The surface this nanobody covers is a mostly helical patch, bordered by loops and strands, on a DUF4019 domain-containing protein from Ottowia thiooxydans. All structures here are computed, as are the binding verdicts drawn from their interfaces; nothing is measured.

Target: MKFISLITRRTAGTAAFAISLCLQSQAMAAGSPAPSQSADDLITAAQAVLSRIDAKQETSLWQTAAPFMKALINQSEFQTQTREARAALGEVTERRWASVTRLIYPADSKTPPPGLYANVDFASIQKDGKTSFEMVSFRFNEQGHWELTGYRPRQSQ

Starting nanobody: QVQLVESGGGLVQPGGSLRLSCAASGFTSSSGAMGWFRQDPGKEREFVAALNLIEPITAYADSVKGRFTISRDNAKNTLYLQMNNPKPEDTAVYYCARFKVDLLFRIYEDYVYWGQGTQVTVSS

Structure prediction before any mutation:
């Protein structure tokens, strides 16, 4: 598996002209290509997914999931696997996010399909004090949004 | 007993079209997905297109979107790949596959079936 860790700093190029406030407005209107790559946005999106899973709303997750996900796993399999995987954790009393990882799957990826992905991992505290882990996965779409591509709870990191 | 047989490969001019077929037999379940993968010599097989066998929802690799169309004829139990406007970089052996994935979209190796492949060559 070919992973590339992306640590990027962006430097805005500035044209040398008189009024920076007007230029900032034009630069923002000139098409920021990918505004939603922040870790905070991904954590918020993942927390919303986990809330829906806790509320047993897997049907609504399916309706909003990435199109390629719907091509690779049917709705009843998704709902059953998600429900059973979540149920194995029992009652979860607290969650703390643990990591946000961005991945590029190259053009020759078999599955999942190529593209930019993000994994948000949580440490989930069960009622009995045990810690388990829950990962929520997303793919960045052509419209600049993160779409759900997976949910994987597990007993160890 | 389970078989996937590809046909329709061959030589095609850039900008032309070619239709690949995959006849499926011996399957007793309708769950999972079918798709097309392709392989250059010395490389891993790469995803091209897939569709869900229950809800005929489709997905495509970015490199083929708008040019290739996956479809299925349920009466003939046959999967198709319509290749329009092919490019020299589309030259490869194309494989039909039937498979299932887990919630991380990894193929279950015990549930994957491959055809023997059909060569597509896009002349330059």
């Amino acid at each position: 598996m070919k992973f590339i860790s992306l640590i990027t700093r962006r430097t805005a190029g500035t044209a040398a002209f008189a009024i920076s406030l007007c230029l900032q407005s034009q630069a923002m209107a000139a098409g920021s290509p990918a505004p939603s790559q922040s870790a905070d946005d991904l954590i918020t999106a993942a927390q919303a997914v986990l809330s829906r899973i806790d509320a047993k709303q897997e049907t609504s997750l399916w309706q909003t999931a990435a199109p390629f996900m719907k091509a690779l796993i049917n709705q009843s399999e998704f709902q059953t696997q998600t429900r059973e995987a979540r149920a194995a954790l029992g009652e979860v009393t607290e969650r703390r996010w643990a990591s946000v990882t961005r991945l590029i799957y190259p053009a020759d990826s078999k599955t999942p399909p190529p593209g930019l992905y993000a994994n948000v991992d949580f440490a989930s505290i069960q009622k009995d004090g045990k810690t388990s882990f829950e990962m929520v996965s997303f793919r960045f779409n052509e419209q600049g949004h993160w779409e759900l591509t997976g949910y994987r709870p597990r007993q160890s990191q | 007993q389970v078989q996937l047989v590809e046909s329709g490969g061959g030589l095609v001019q850039p900008g032309g079209s070619l239709r690949l077929s995959c006849a499926a037999s011996g399957f007793t379940s309708s769950s999972g997905a079918m798709g097309w993968f392709r392989q250059d010599p010395g490389k891993e097989r790469e995803f091209v297109a897939a569709l869900n066998l229950i809800e005929p929802i489709t997905a495509y690799a970015d490199s083929v979107k708008g040019r290739f169309t996956i479809s299925r004829d349920n009466a003939k139990n046959t999967l198709y790949l319509q290749m329009n406007n092919p490019k020299p970089e589309d030259t490869a052996v194309y494989y039909c596959a039937r498979f299932k994935v887990d919630l991380l979209f990894r193929i279950y190796e015990d549930y994957v079936y491959w055809g023997q492949g059909t060569q597509v060559t896009v002349s330059s």

Residues are numbered sequentially along each chain, without an antibody numbering scheme. Every mutation is in the binder, and each mutant is built from and compared with the reference, the best design so far.

What happens with S31->A in CDR1 and R106->N in CDR3?

Prediction: Affinity is expected to fall sharply, and no reliable pose emerges. Alanine lacks the hydroxyl that hydrogen-bonds S31 to target E77, a possible cost, while R106 has no steady contact to lose.

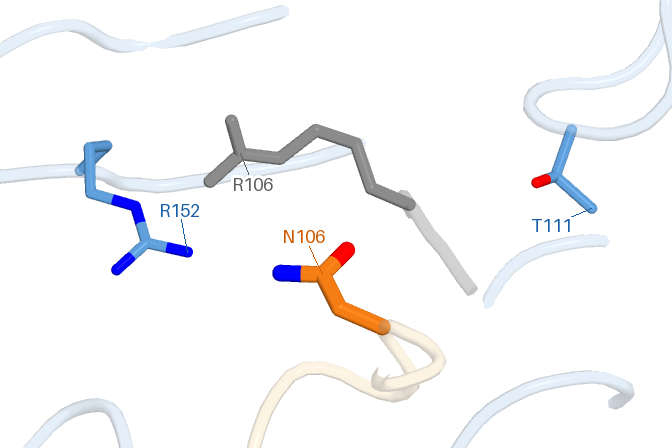
R106->N near target T111 and R152, overlaid on the reference pose, with the old side chain gray, the new orange and target residues blue. These views use one predicted model apiece and draw its polar contacts as dashes; a bond that most other predictions lack is treated as absent in the text.

How does R106->N fare alongside I54->E in CDR2?

Prediction: The predicted effect is negative, with the binder's placement uncertain. I54 rests against target N74, and glutamate brings a charge there, but either mutation could be responsible.

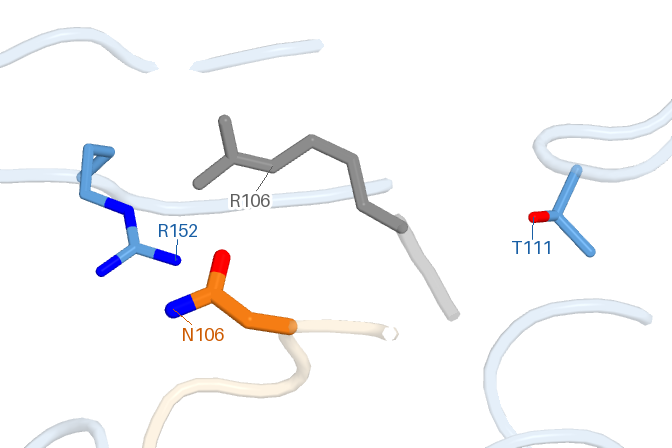
R106->N near target T111 and R152, overlaid on the reference pose.

What follows from D102->Y and L104->G, both in CDR3?

Prediction: Predicted affinity decreases greatly, and the complex is poorly defined. D102 only grazes target Q81, whereas L104 lies against target R152. Glycine removes that side chain and may loosen the loop.

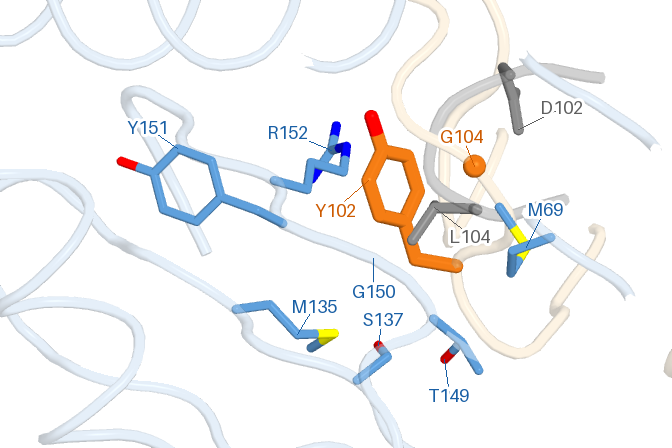
L104->G and D102->Y, with target residues including M135, Y151 and R152.

And F99->R with V101->D, in the same loop?

Prediction: Predicted affinity falls steeply, with no dependable pose. Both original residues touch target L72, and V101 also meets target I73. Charges probably suit this greasy patch poorly.

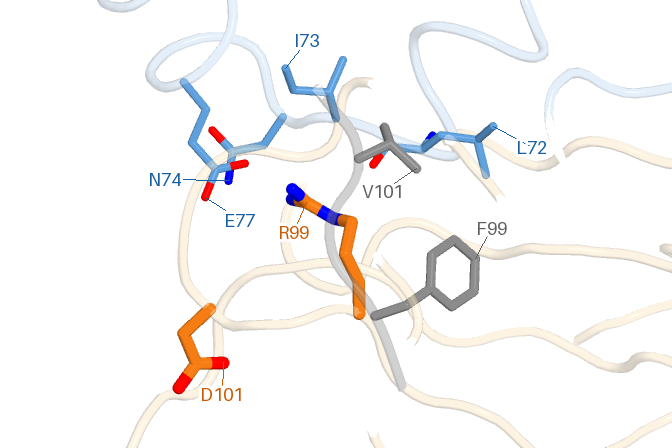
V101->D and F99->R near target L72 and I73, overlaid on the reference pose.

What comes of G32->D in CDR1 and L104->K?

Prediction: The predicted effect is strongly negative, and the binding mode is unresolved. G32 sits at the edge of target N74 and E77, and L104 against target R152. Each mutation could bring like charges together.

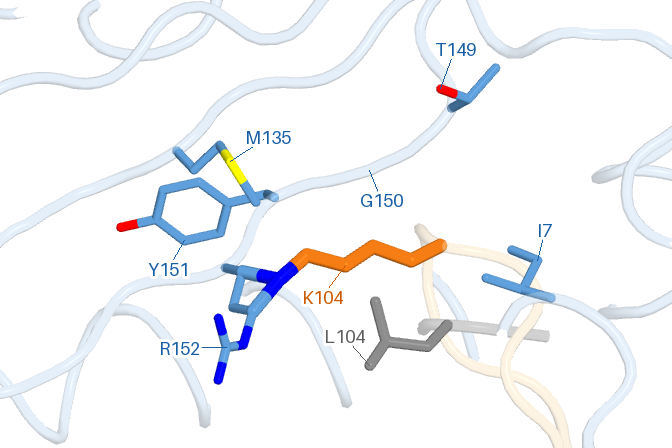
L104->K, with target M135, G150 and R152.

What does I54->E do when paired with F105->G in CDR3?

Prediction: Predicted affinity rises sharply, and this mutant becomes the reference. E54 keeps the contact with target N74 and adds a hydrogen bond to target S76. F105 lies against target F68, M69, L72, P112 and T149, whereas glycine only skims the surface.

Losing the ring may let CDR3 settle differently: binder L103 gains a backbone hydrogen bond with target Y151, and binder L104 reaches target G150. Neither mutation is tested alone, so the credit stays with the pair.

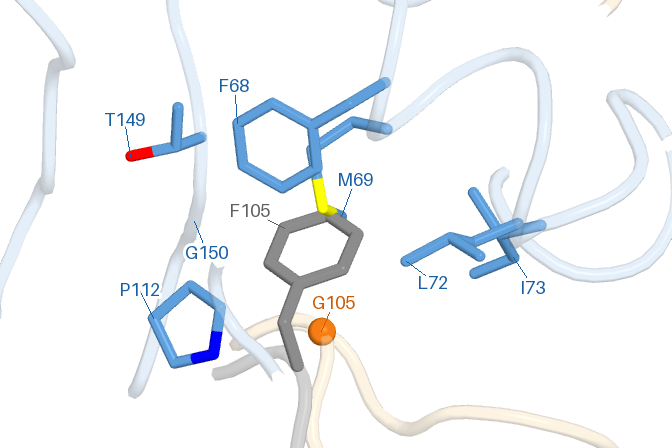
F105->G, with target F68, M69, L72 and T149.

How about E55->Y in CDR2 and K100->H in CDR3?

Prediction: A large decrease in predicted affinity follows, without a trustworthy pose. In the reference, E55 leans on target W62 and K100 forms a salt bridge with target E77. Histidine, shorter and mostly neutral, is unlikely to preserve that bridge.

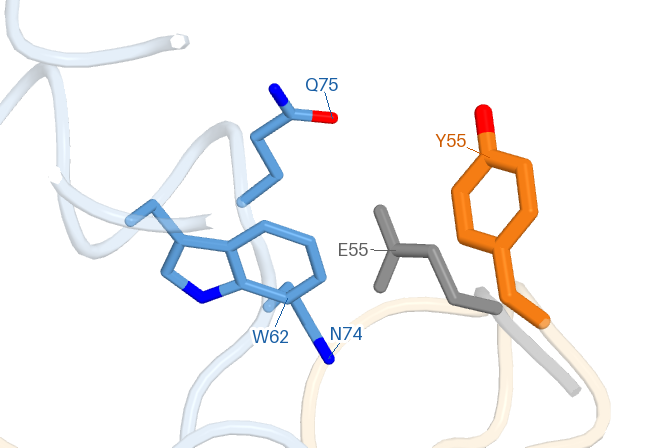
E55->Y near target W62, overlaid on the reference pose.

What results from S31->T and, in CDR2, T58->S?

Prediction: Predicted affinity holds about level, and the reference stays. Position 31 brushes target N74 and E77 before and after, as position 58 does target A71. These peripheral sites seem to tolerate swaps between hydroxyl side chains.

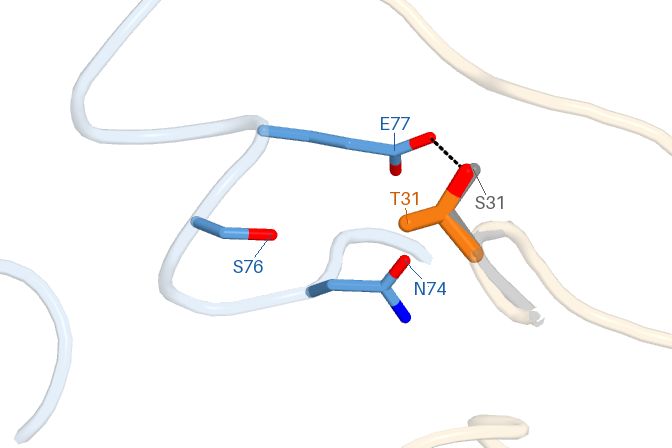
S31->T near target N74, S76 and E77, with the earlier binder overlaid on the mutant's pose.

What if E55->D is combined with G105->F?

Prediction: Predicted affinity falls a long way. The shorter D55 loses target W62. The restored ring contacts target F68, M69, L72, I73 and T149, but the binder shifts, parting its I57 from target W62 and its L103 from target T82. A local gain may cost contacts elsewhere.

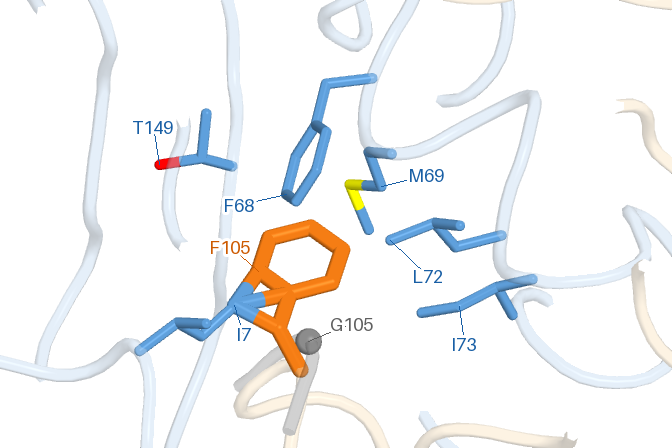
G105->F near target F68, M69 and L72, with the earlier binder overlaid on the mutant's pose.

What about I57->K in CDR2 with G105->A?

Prediction: The predicted effect is very negative, leaving the pose in doubt. I57 nestles against target W62, K70 and A71, where lysine could be repelled by K70. Alanine may also restrict the loop at 105.

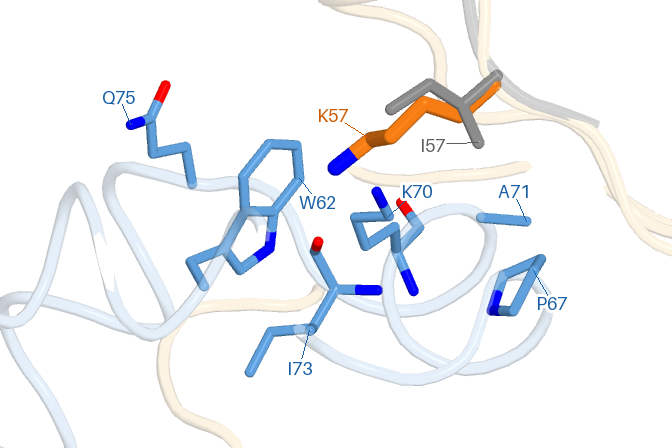
I57->K near target W62, K70 and A71, overlaid on the reference pose.

Where do E55->S and L104->V lead?

Prediction: Predicted affinity decreases markedly. Serine loses target W62, and valine keeps only R152 of leucine's target partners M135, G150 and R152. The binder also moves, suggesting that reach matters at one or both positions.

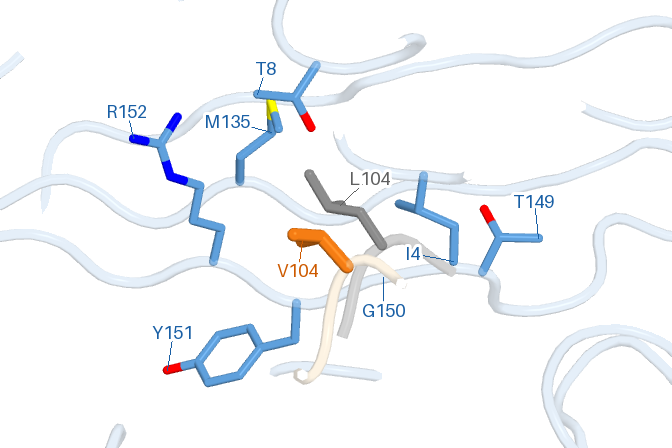
L104->V, with target M135, G150 and R152.

What is the effect of L53->I in CDR2 and F99->Y?

Prediction: Predicted affinity falls heavily, and no convincing complex forms. L53 hardly meets target N74, while F99 sits against target L72. Tyrosine's hydroxyl may be unwelcome there, though the contacts do not explain so large a loss.

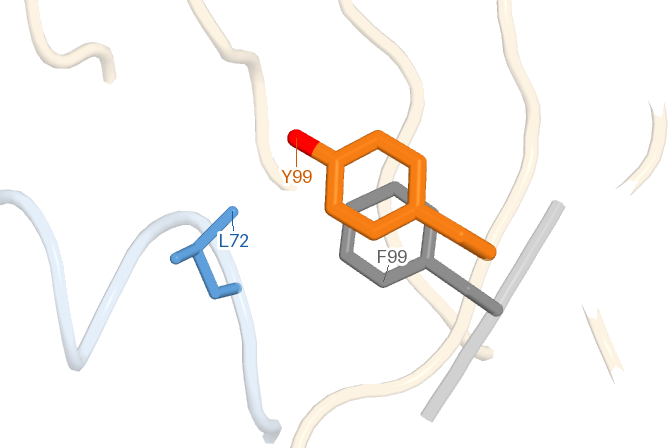
F99->Y beside target L72.

How do A33->P in CDR1 and Y108->D in CDR3 play out?

Prediction: The predicted effect is negative and large. Proline still touches target L72, but aspartate loses tyrosine's packing and hydrogen bond with target Q81. Hydrogen bonds from binder G32 and N52 to target N74 also vanish, as does N52's backbone bond to target A71, perhaps because proline distorts its surroundings.

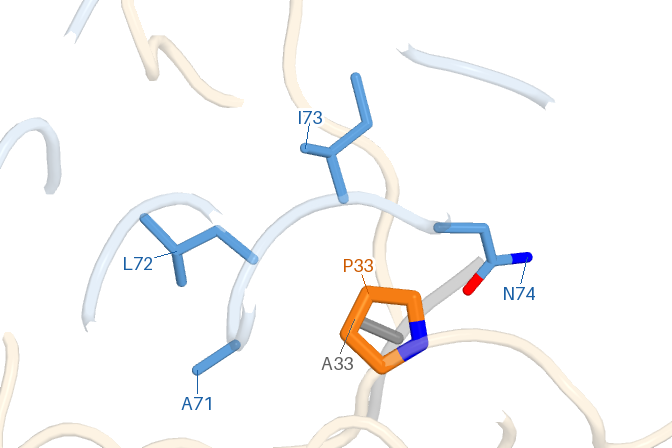
A33->P, with target A71, L72, I73 and N74.

What happens when R106->N is joined by Y108->L?

Prediction: Predicted affinity increases, making this mutant the reference. R106 lies near the like-charged target R152, whereas N106 lightly touches target A18 and L21. L108 gives up the hydrogen bond to target Q81 and merely grazes it. The pose shifts, and framework E46 gains a salt bridge with target K110.

Relief of repulsion may help, but R106->N also appears in two unfavorable mutants, so any benefit seems to depend on context.

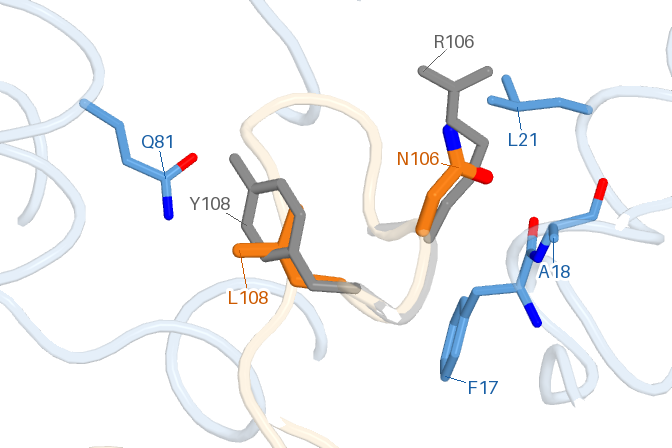
R106->N and Y108->L near target A18, L21 and Q81, with the earlier binder overlaid on the mutant's pose.

What do G32->Q and T58->L bring?

Prediction: Predicted affinity falls substantially. Position 58 remains marginal beside target A71, but the binder shifts, and both the backbone at 32 and binder N52 lose their hydrogen bonds to target N74. There may be little room for a side chain at 32.

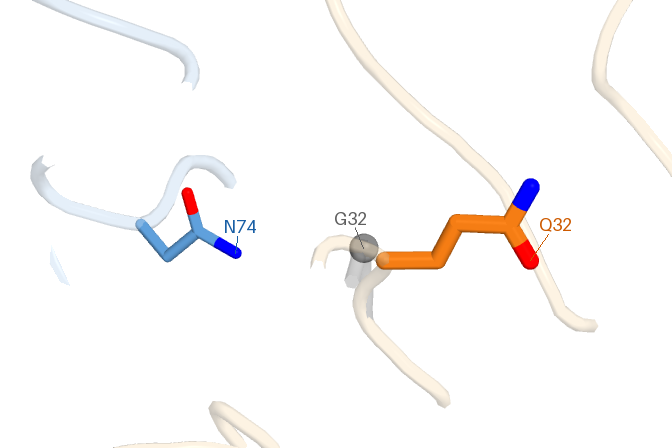
G32->Q beside target N74.

And N52->Q in CDR2 with V101->H?

Prediction: The predicted effect is severely negative, with no settled pose. N52 hydrogen-bonds to target N74 and the backbone of target K70 and A71, a geometry that a longer amide could upset. Histidine may fit poorly where V101 meets target L72 and I73.

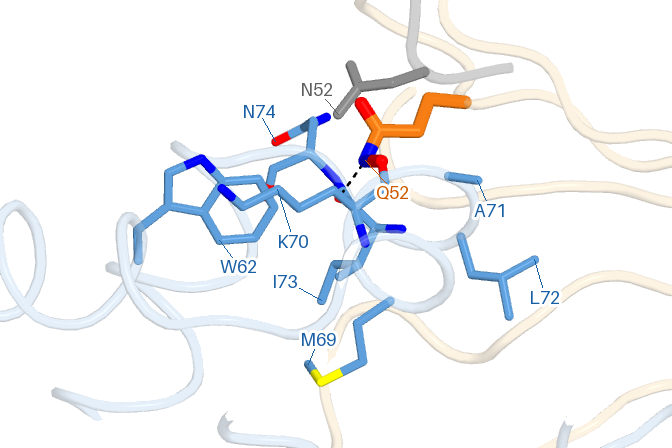
N52->Q, with target K70, A71 and N74.

What becomes of A33->L with A59->L in CDR2?

Prediction: Predicted affinity decreases steeply, and the binder cannot be placed with confidence. The alanines sit against target L72 and F68 respectively, so leucine may overfill either space.

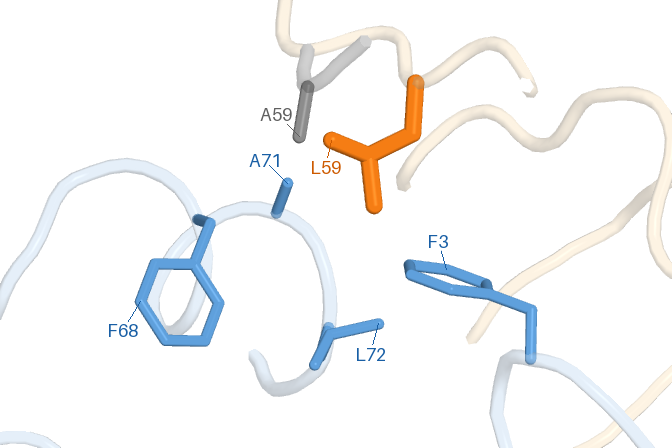
A59->L, with target F68, A71 and L72.

The best design overall carries I54->E, F105->G, R106->N and Y108->L. Its predicted affinity is far above the start's, and its interface is modelled with confidence.

Final nanobody: QVQLVESGGGLVQPGGSLRLSCAASGFTSSSGAMGWFRQDPGKEREFVAALNLEEPITAYADSVKGRFTISRDNAKNTLYLQMNNPKPEDTAVYYCARFKVDLLGNILEDYVYWGQGTQVTVSS

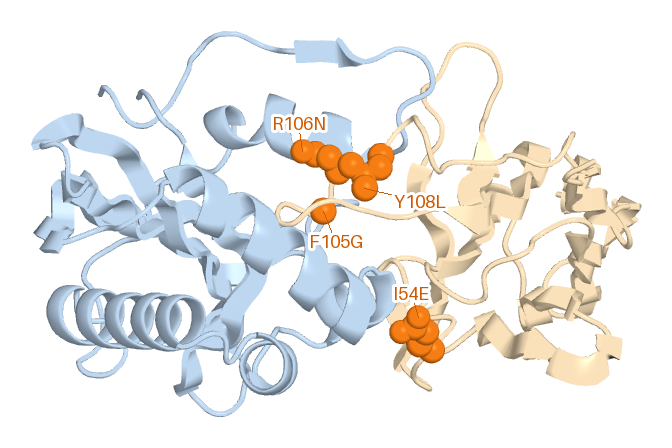
The final complex, target pale blue and binder pale orange, with side chains that differ from the start as orange spheres.

Because mutations come in pairs, preferences at single positions are inferences. The predictions favor a snug nonpolar fit: binder F99 and V101 on the target's L72 and I73 patch, small A33 and A59 against target L72 and F68, and I57 beside target W62. Leucines suit binder 103, against target F78, Q81, T82 and Y151, and binder 104, against target R152.

Around this core, they favor binder G32 and N52 hydrogen-bonded to target N74, E54 to target S76, the long E55 against target W62, and salt bridges from binder K100 and E46 to target E77 and K110. In CDR3, glycine at 105 is favored, as is N106 with L108. They disfavor charges on the hydrophobic patch, like charges side by side, added bulk at 32, 33, 52 or 59, and shorter side chains at 55 or 104.